# Designing a minibinder for a Syntrophomonadaceae phosphoesterase

The target is a phosphoesterase from Syntrophomonadaceae, or possibly one domain of it.

Target sequence: MRIVVCGDTHGRINMMKAELGKMEGVDLLLHTGDFYKDGLELARFSGVQARVVVGNCDIGMSEPAEDLFEIEGYRFLLTHGHLYRVKNHLISLKLRAKETGADVVVFGHTHEPGWEKIEGIWFLNPGSASLPRLHQYGTYALVEIDQDRITTRLVKIR

Starting binder: MTVQIAIEIRAPDGTVVEMYGPFTAEQLRRTIRDAKRRGWTYEARPLEPTPESEAWLERQLAAVR

Predicted structure:
């Protein structure tokens, strides 16, 4: 199973459209919000099933701010992270992850890509998939689940 | 078994894709074969170089034509 993880696209989805158009065998798209509508458009463009949450810039939306689901025996907690103050610290998000029994937490908001294991729980931030005109790269993540193995790679595009 | 690899892939249109993380032998060879099939160039290195990781990487590079 192959999962593409992105977020913080802020209306600039051309990089992710190009990447998804080149990929084969993508089973799921996760989008961490900012903007929620970007995740929906990437799903429509690619034909890939998606799970999307609202971010802090998705004001006035009633759609979910977090999503808890299981895939291939792994429990995922998907959130933008703004409600857990992830720009300041991970304490609140770690507590939520433990409460929910999550194996993998996917979050955004900080625009800082990362893949880290904390107290037996994996924390994944795909970074920002936007390519600002003045900056050199966007990021996303590839998660692969094969039998009893989960692997994650961070991808930079410039 | 996985090895921590950084791989840089360059498309003819000037796009550069850099991937970082654990690869099985099969995952790395598949990534390289896909790049080669498209006429893209690639360069790979261990994120943490040791004699073992360098030798492992050389075996994967040799296995792809």
């Amino acid at each position: 199973m192959r999962i593409v993880v992105c977020g913080d696209t802020h209306g600039r989805i051309n990089m992710m459209k190009a990447e998804l158009g080149k990929m084969e065998g993508v089973d799921l798209l996760l989008h961490t919000g900012d903007f929620y509508k970007d995740g929906l458009e990437l799903a429509r463009f690619s034909g890939v099933q998606a799970r999307v949450v609202v971010g802090n810039c998705d004001i006035g939306m009633s759609e979910p701010a977090e999503d808890l689901f299981e895939i291939e025996g792994y429990r995922f907690l998907l959130t933008h992270g703004h409600l857990y103050r992830v720009k300041n610290h991970l304490i609140s998000l770690k507590l939520r992850a433990k409460e929910t029994g999550a194996d993998v937490v996917v979050f955004g908001h900080t625009h800082e890509p990362g893949w880290e294991k904390i107290e037996g729980i994996w924390f994944l931030n795909p970074g920002s998939a936007s390519l600002p005109r003045l900056h050199q790269y966007g990021t996303y993540a590839l998660v692969e689940i094969d039998q009893d193995r989960i692997t994650t790679r961070l991808v930079k595009i410039r | 078994m996985t090895v921590q690899i950084a791989i840089e892939i360059r498309a003819p249109d000037g796009t550069v894709v850099e991937m970082y993380g654990p690869f099985t032998a099969e995952q790395l060879r598949r990534t390289i074969r896909d790049a080669k099939r498209r006429g893209w160039t690639y360069e790979a290195r261990p994120l943490e170089p040791t004699p073992e990781s360098e030798a492992w990487l050389e075996r994967q590079l040799a296995a792809v034509r």

All structures and outcomes described here are computed predictions, and none comes from an experiment.

## The binder's strands and first helix

What happens with Gly21Asn, which adds a side chain where the binder's second strand just grazes the target's Thr152 and Arg153? Predicted binding is far weaker than for the starting design, which remains the parent. No reliable bound arrangement emerges, perhaps because asparagine is too large to sit this close to the target.

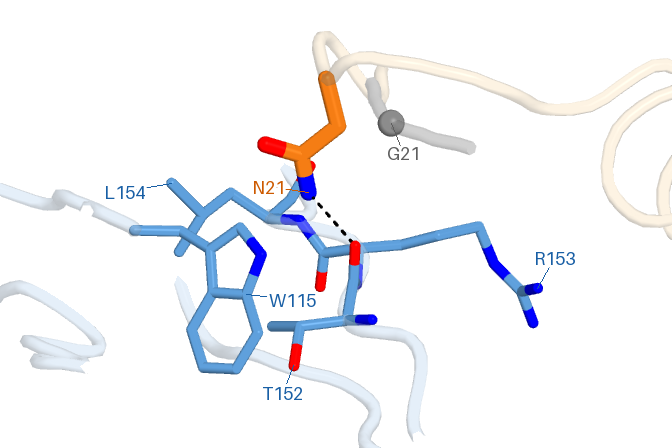
Gly21Asn, with the old residue in gray, the new one in orange, and the target's Trp115, Thr152, Arg153 and Leu154 in blue. Only one of the repeated predictions is pictured each time, with dashes for its possible hydrogen bonds; the description keeps to bonds found in a majority of the models.

Gln27, in the binder's first helix, hydrogen-bonds to the target's Glu144 and Arg153. How does Gln27Ser fare? It is a much poorer predicted binder and cannot be placed on the target with confidence. Serine is polar too, but probably too short to bond to the same partners.

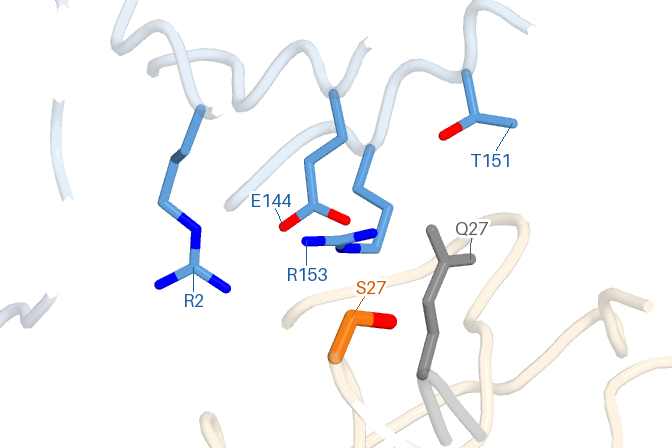
Gln27Ser beside the target's Arg2, Glu144, Thr151 and Arg153.

On the binder's first strand, Glu8 forms a salt bridge with the target's Arg158. What does shortening it with Glu8Asp do? Predicted binding is about the same, and the parent stays. Asp8 has no lasting contact with the target, which suggests that this bridge contributes little.

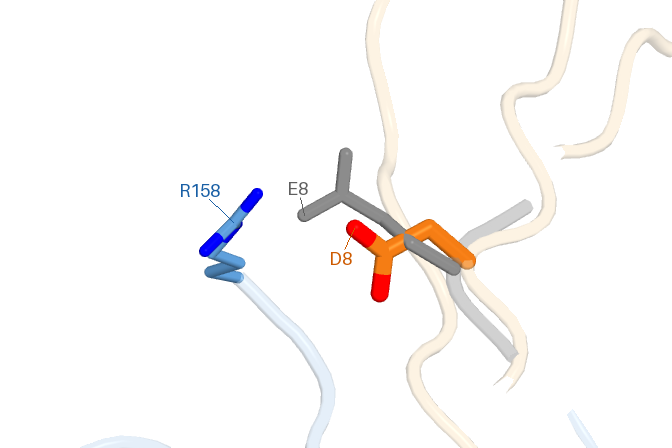
Glu8Asp with the target's Arg158.

What about Met19Ser, at a position on the binder's second strand that rests against the target's Val155? The predicted effect is strongly negative, leaving the binder's placement uncertain. A small polar side chain likely cannot replace methionine's nonpolar packing.

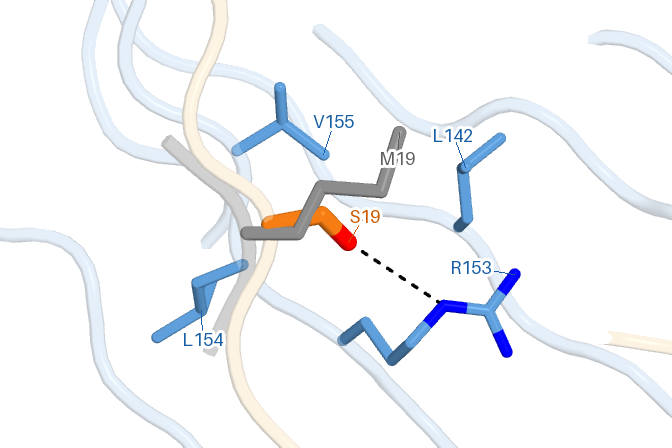
Met19Ser among the target's Leu142, Arg153, Leu154 and Val155.

Gln27Glu keeps the shape of the binder side chain that hydrogen-bonds to the target's Glu144 and Arg153, but adds a negative charge. How does that play out? Predicted binding is much weaker, with no convincing complex. Glutamate could attract the arginine, but it lacks glutamine's hydrogen-bond donor and may be repelled by Glu144.

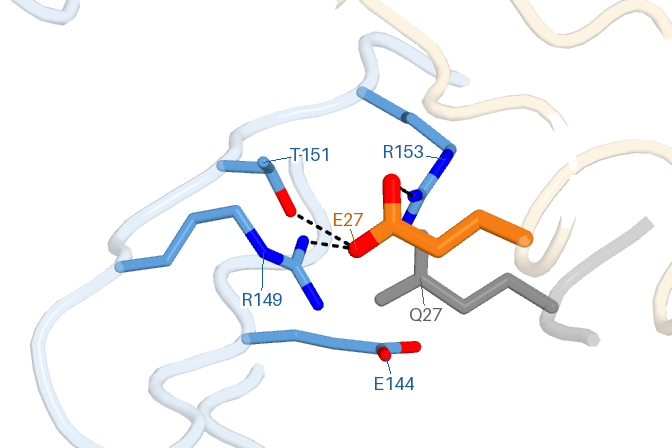
Gln27Glu near the target's Glu144, Arg149, Thr151 and Arg153.

Phe23, on the binder's second strand, lies against the target's Arg153. What if Phe23Asp offers that arginine an opposite charge? The variant is a far poorer predicted binder, without a settled position on the target. An aromatic ring can give arginine a broad surface to lie on, and charge apparently does not substitute for it here.

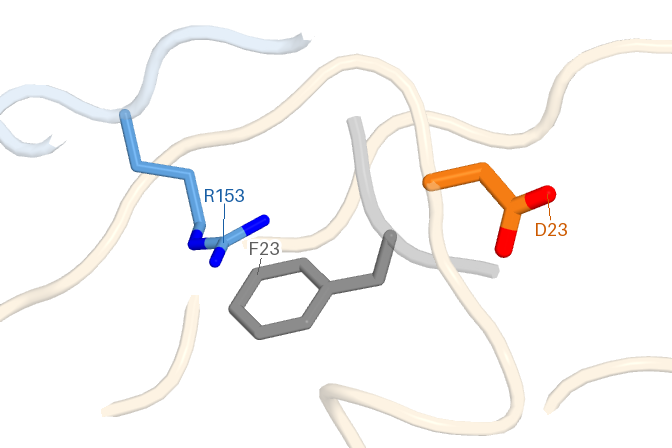
Phe23Asp laid onto the parent's pose, with the target's Arg153.

Next door, the binder's Pro22 touches the target's Thr151 and makes a backbone hydrogen bond to its Arg153. What follows from Pro22Leu? Predicted binding is stronger, and this variant becomes the parent. Leu22 keeps both contacts and adds a backbone-to-backbone hydrogen bond with the target's Thr152, while the binder's Tyr20 stops packing against the target's Lys156. Unlike proline, leucine has a backbone NH to donate, so the gain plausibly combines longer strand pairing with a side chain that suits the site.

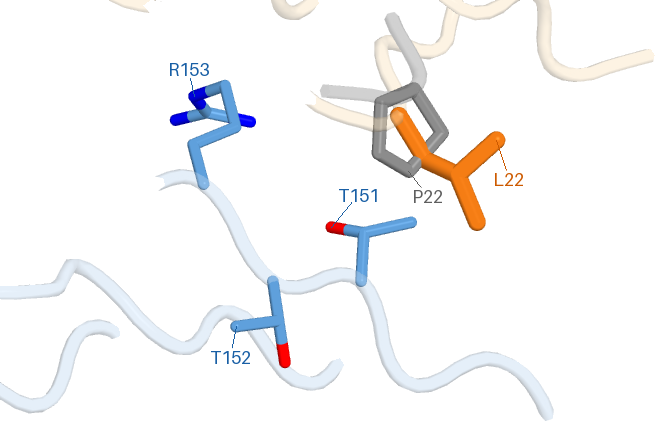
Pro22Leu alongside the target's Thr151, Thr152 and Arg153.

Thr31, in the binder's first helix, has no consistent contact with the target. Does Thr31Glu change anything? The predicted effect is positive, and the new parent carries both Leu22 and Glu31. The glutamate forms salt bridges with the target's Arg2 and Arg153, so its reach and charge appear to suit this basic patch. Elsewhere, the binder's Leu22 now meets the target's Trp115, and the binder's Glu18 loses a salt bridge to the target's Arg158.

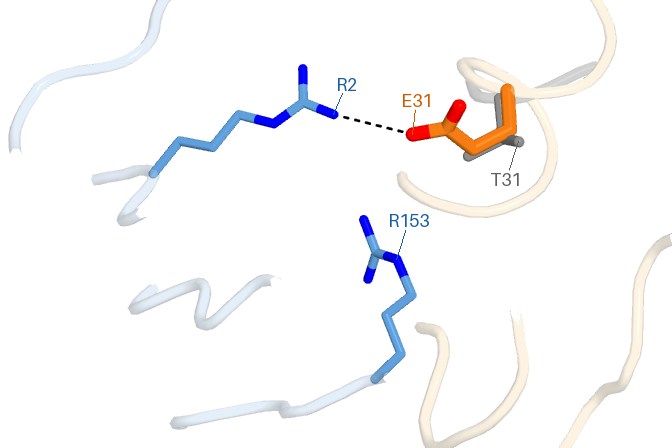
Thr31Glu with the target's Arg2 and Arg153.

## Along the binder's second strand

How does this parent respond to Phe23Ser, which swaps the ring lying on the target's Arg153 for a small, neutral side chain? Predicted binding is far weaker, and no trustworthy complex appears. Since serine and aspartate are both costly, loss of the ring is a likelier cause than charge.

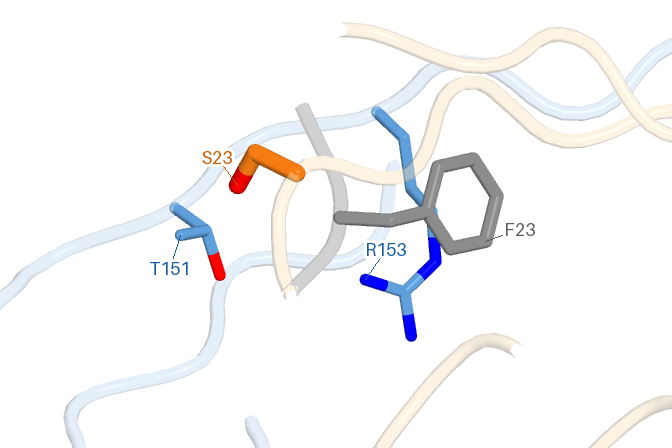
Phe23Ser superimposed on the parent's pose, near the target's Thr151 and Arg153.

The binder's Leu22 sits against the target's Trp115 and Thr151 and pairs with the backbone of its Thr152. What does Leu22Ala bring? It gives a poorer predicted binder. Ala22 keeps the backbone bond and the Thr151 contact but does not reach Trp115. The binder also loses Thr2's packing against the target's Arg149 and Gln27's hydrogen bond to the target's Arg153. Leucine's shape may help seat this whole region.

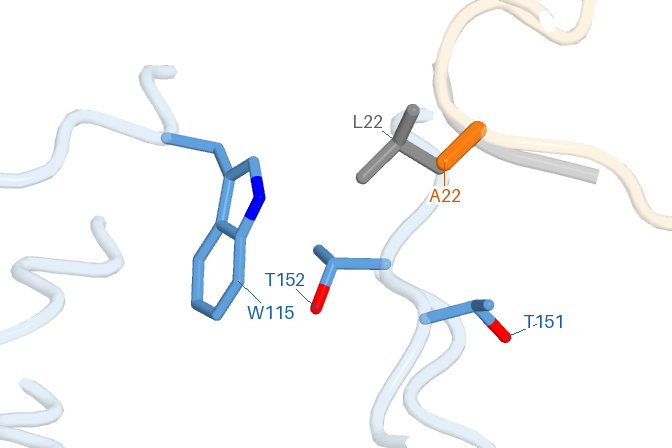
Leu22Ala beside the target's Trp115, Thr151 and Thr152.

The binder's Gly21 now brushes the target's Trp115, Thr152 and Arg153. Would a nonpolar side chain, from Gly21Ile, suit that spot? The predicted effect is strongly negative, with no dependable binding mode. As with asparagine, crowding is the likely explanation.

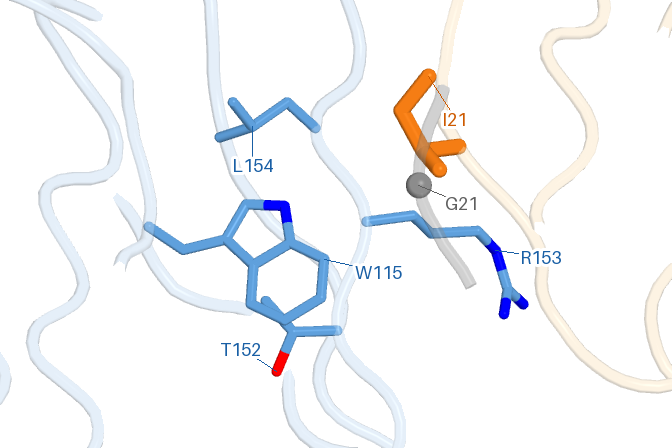
Gly21Ile laid onto the parent's pose, with the target's Trp115, Thr152, Arg153 and Leu154.

What comes of Phe23Pro, which trades the binder's aromatic ring on the target's Arg153 for a small saturated one? Predicted binding is much weaker, and the binder's position is left in doubt. Proline offers no flat face to the arginine and may also distort the strand.

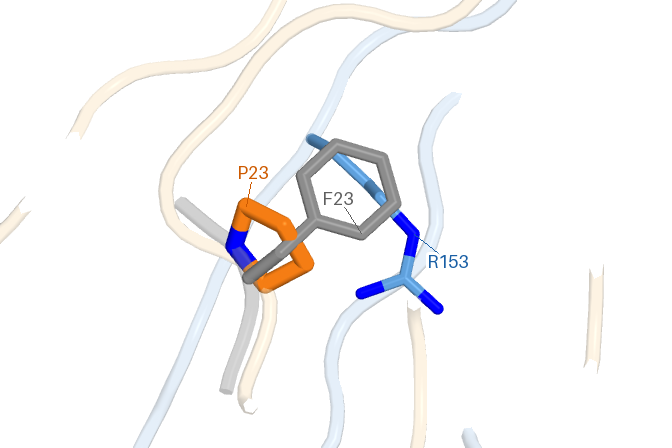
Phe23Pro overlaid on the parent's pose, next to the target's Arg153.

And Gly21Ser, a modest addition where the binder's glycine skims the target's Trp115, Thr152 and Arg153? This is a far poorer predicted binder whose placement is unclear. There may be no room for even a small side chain, or the strand may need a backbone shape that glycine adopts most easily.

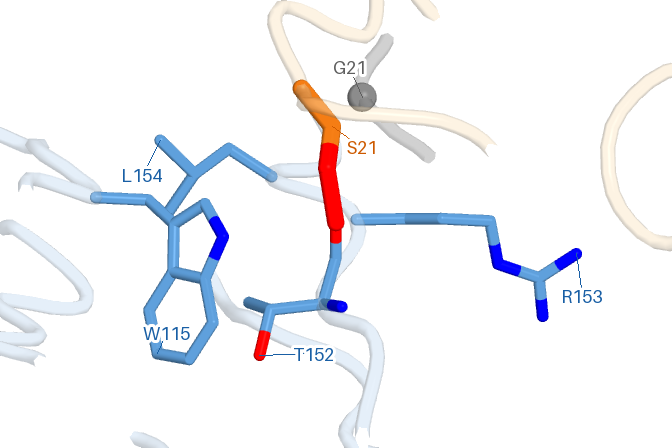
Gly21Ser facing the target's Trp115, Thr152, Arg153 and Leu154.

The binder's Met19 leans on the target's Val155. How does the larger side chain of Met19Trp do there? The mutation has a strongly negative predicted effect and yields no well-defined complex. Taken with the serine variant, this suggests a site suited to a flexible nonpolar side chain of moderate size.

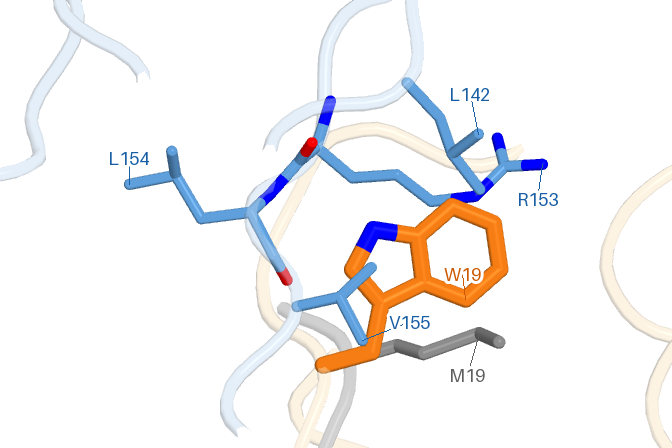
Met19Trp laid onto the parent's pose, among the target's Leu142, Arg153, Leu154 and Val155.

What if Phe23Lys puts a long, positive side chain where the binder's ring meets the target's Arg153? Predicted binding is far weaker, with no reliable placement. Repulsion from the arginine may contribute, but the missing aromatic ring is what every replacement tried here has in common.

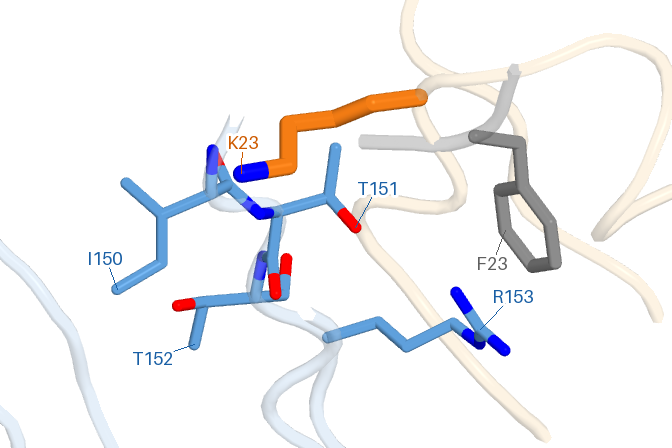
Phe23Lys superimposed on the parent's pose, with the target's Ile150, Thr151, Thr152 and Arg153.

Leu22Val shortens the binder residue that touches the target's Trp115 and Thr151 and pairs with its Thr152. What is the result? The variant is a much poorer predicted binder. Like alanine, valine keeps the Thr151 contact and the backbone bond but misses Trp115, so the contacts do not explain why it costs more. Its branching next to the backbone may fit awkwardly.

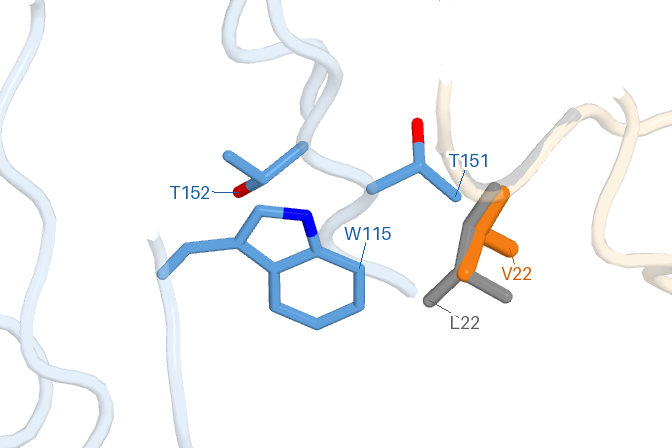
Leu22Val beside the target's Trp115, Thr151 and Thr152.

## Around the paired strands

In the current parent, the binder's Gln27 hydrogen-bonds to the target's Glu144, Asp146, Thr151 and Arg153, and also rests against Glu144. How does Gln27Ser fare in this setting? Predicted binding is weaker, and Ser27 only grazes Glu144 and Arg153. The loss is smaller than in the starting design, perhaps because Leu22 and Glu31 now help hold the binder in place.

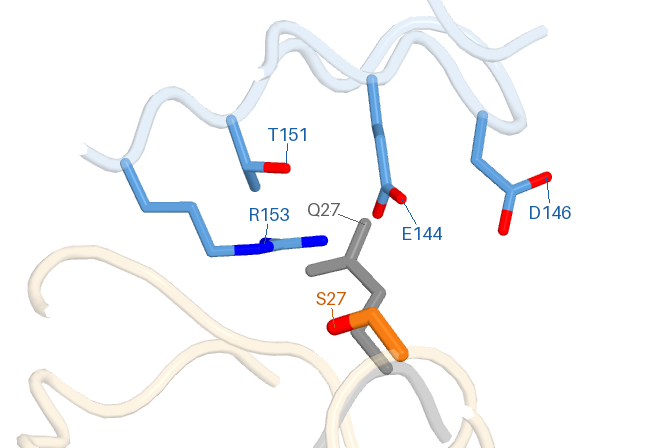
Gln27Ser with the target's Glu144, Asp146, Thr151 and Arg153.

Met1, in the loop that begins the binder, lightly touches the target's Arg149. What does a negative charge from Met1Asp do? The predicted effect is roughly neutral, and the parent is kept. Asp1 also just brushes the arginine without forming a salt bridge, possibly because the chain end is mobile. The binder's Leu22 loses its contact with the target's Trp115, suggesting that this contact alone is not what makes leucine valuable.

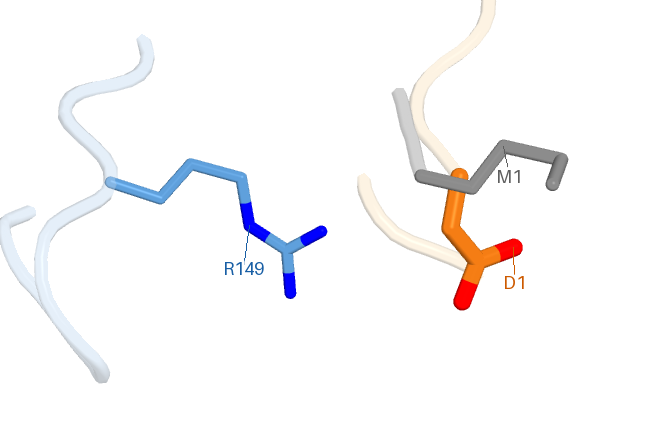
Met1Asp near the target's Arg149.

Ala11, on the binder's first strand, makes no regular contact with the target. What happens with Ala11Arg? The variant is a better predicted binder and becomes the parent. Arg11 forms a salt bridge with Glu19 in a target helix and lies against the target's Lys22, gains that appear to outweigh having two positive charges close together. Elsewhere, the binder's Met19 gains packing against the target's Leu142 and Arg153, and the binder's Leu22 against the target's Trp122.

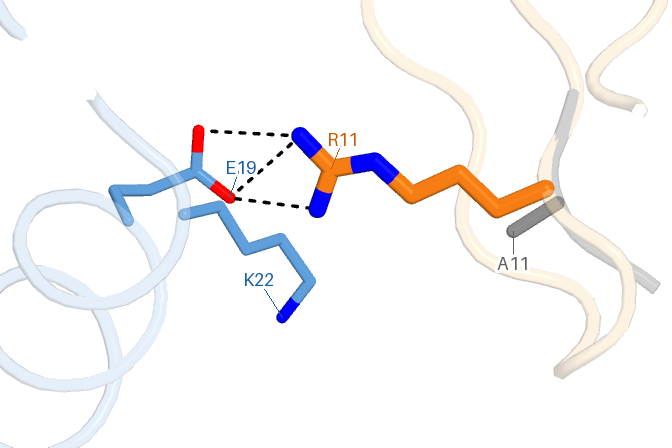
Ala11Arg with the target's Glu19 and Lys22.

## The whole interface

The best design of the series carries Ala11Arg, Pro22Leu and Thr31Glu. Its predicted binding is far stronger than that of the starting design, and its interface is modelled with confidence.

Final binder: MTVQIAIEIRRPDGTVVEMYGLFTAEQLRREIRDAKRRGWTYEARPLEPTPESEAWLERQLAAVR

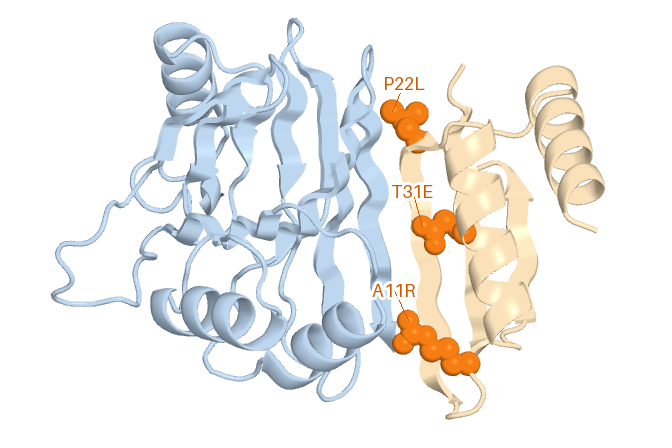
The final complex, with the target in pale blue, the binder in pale orange and the side chains that differ from the start as orange spheres.

The predictions favor a binder strand that pairs with the target's last strand, with backbone hydrogen bonds from binder positions 16, 18, 20 and 22 to the target's Arg158, Lys156, Leu154 and Thr152. Along that binder strand, they favor methionine at 19 against the target's Leu142 and Val155, glycine at 21, leucine at 22 against the target's Thr151, and phenylalanine at 23 on the target's Arg153.

Around this core, they favor long polar side chains on the binder: glutamine at 27 for hydrogen bonds around the target's Glu144, glutamate at 31 for the target's Arg2, and arginine at 11 for the target's Glu19. Binder positions 1 and 8 accept aspartate with little predicted change. The changes to avoid, according to the predictions, are adding a side chain at 21, removing the aromatic ring at 23, going much smaller or larger at 19, using proline, alanine or valine at 22, and shortening the side chain at 27 or making it acidic.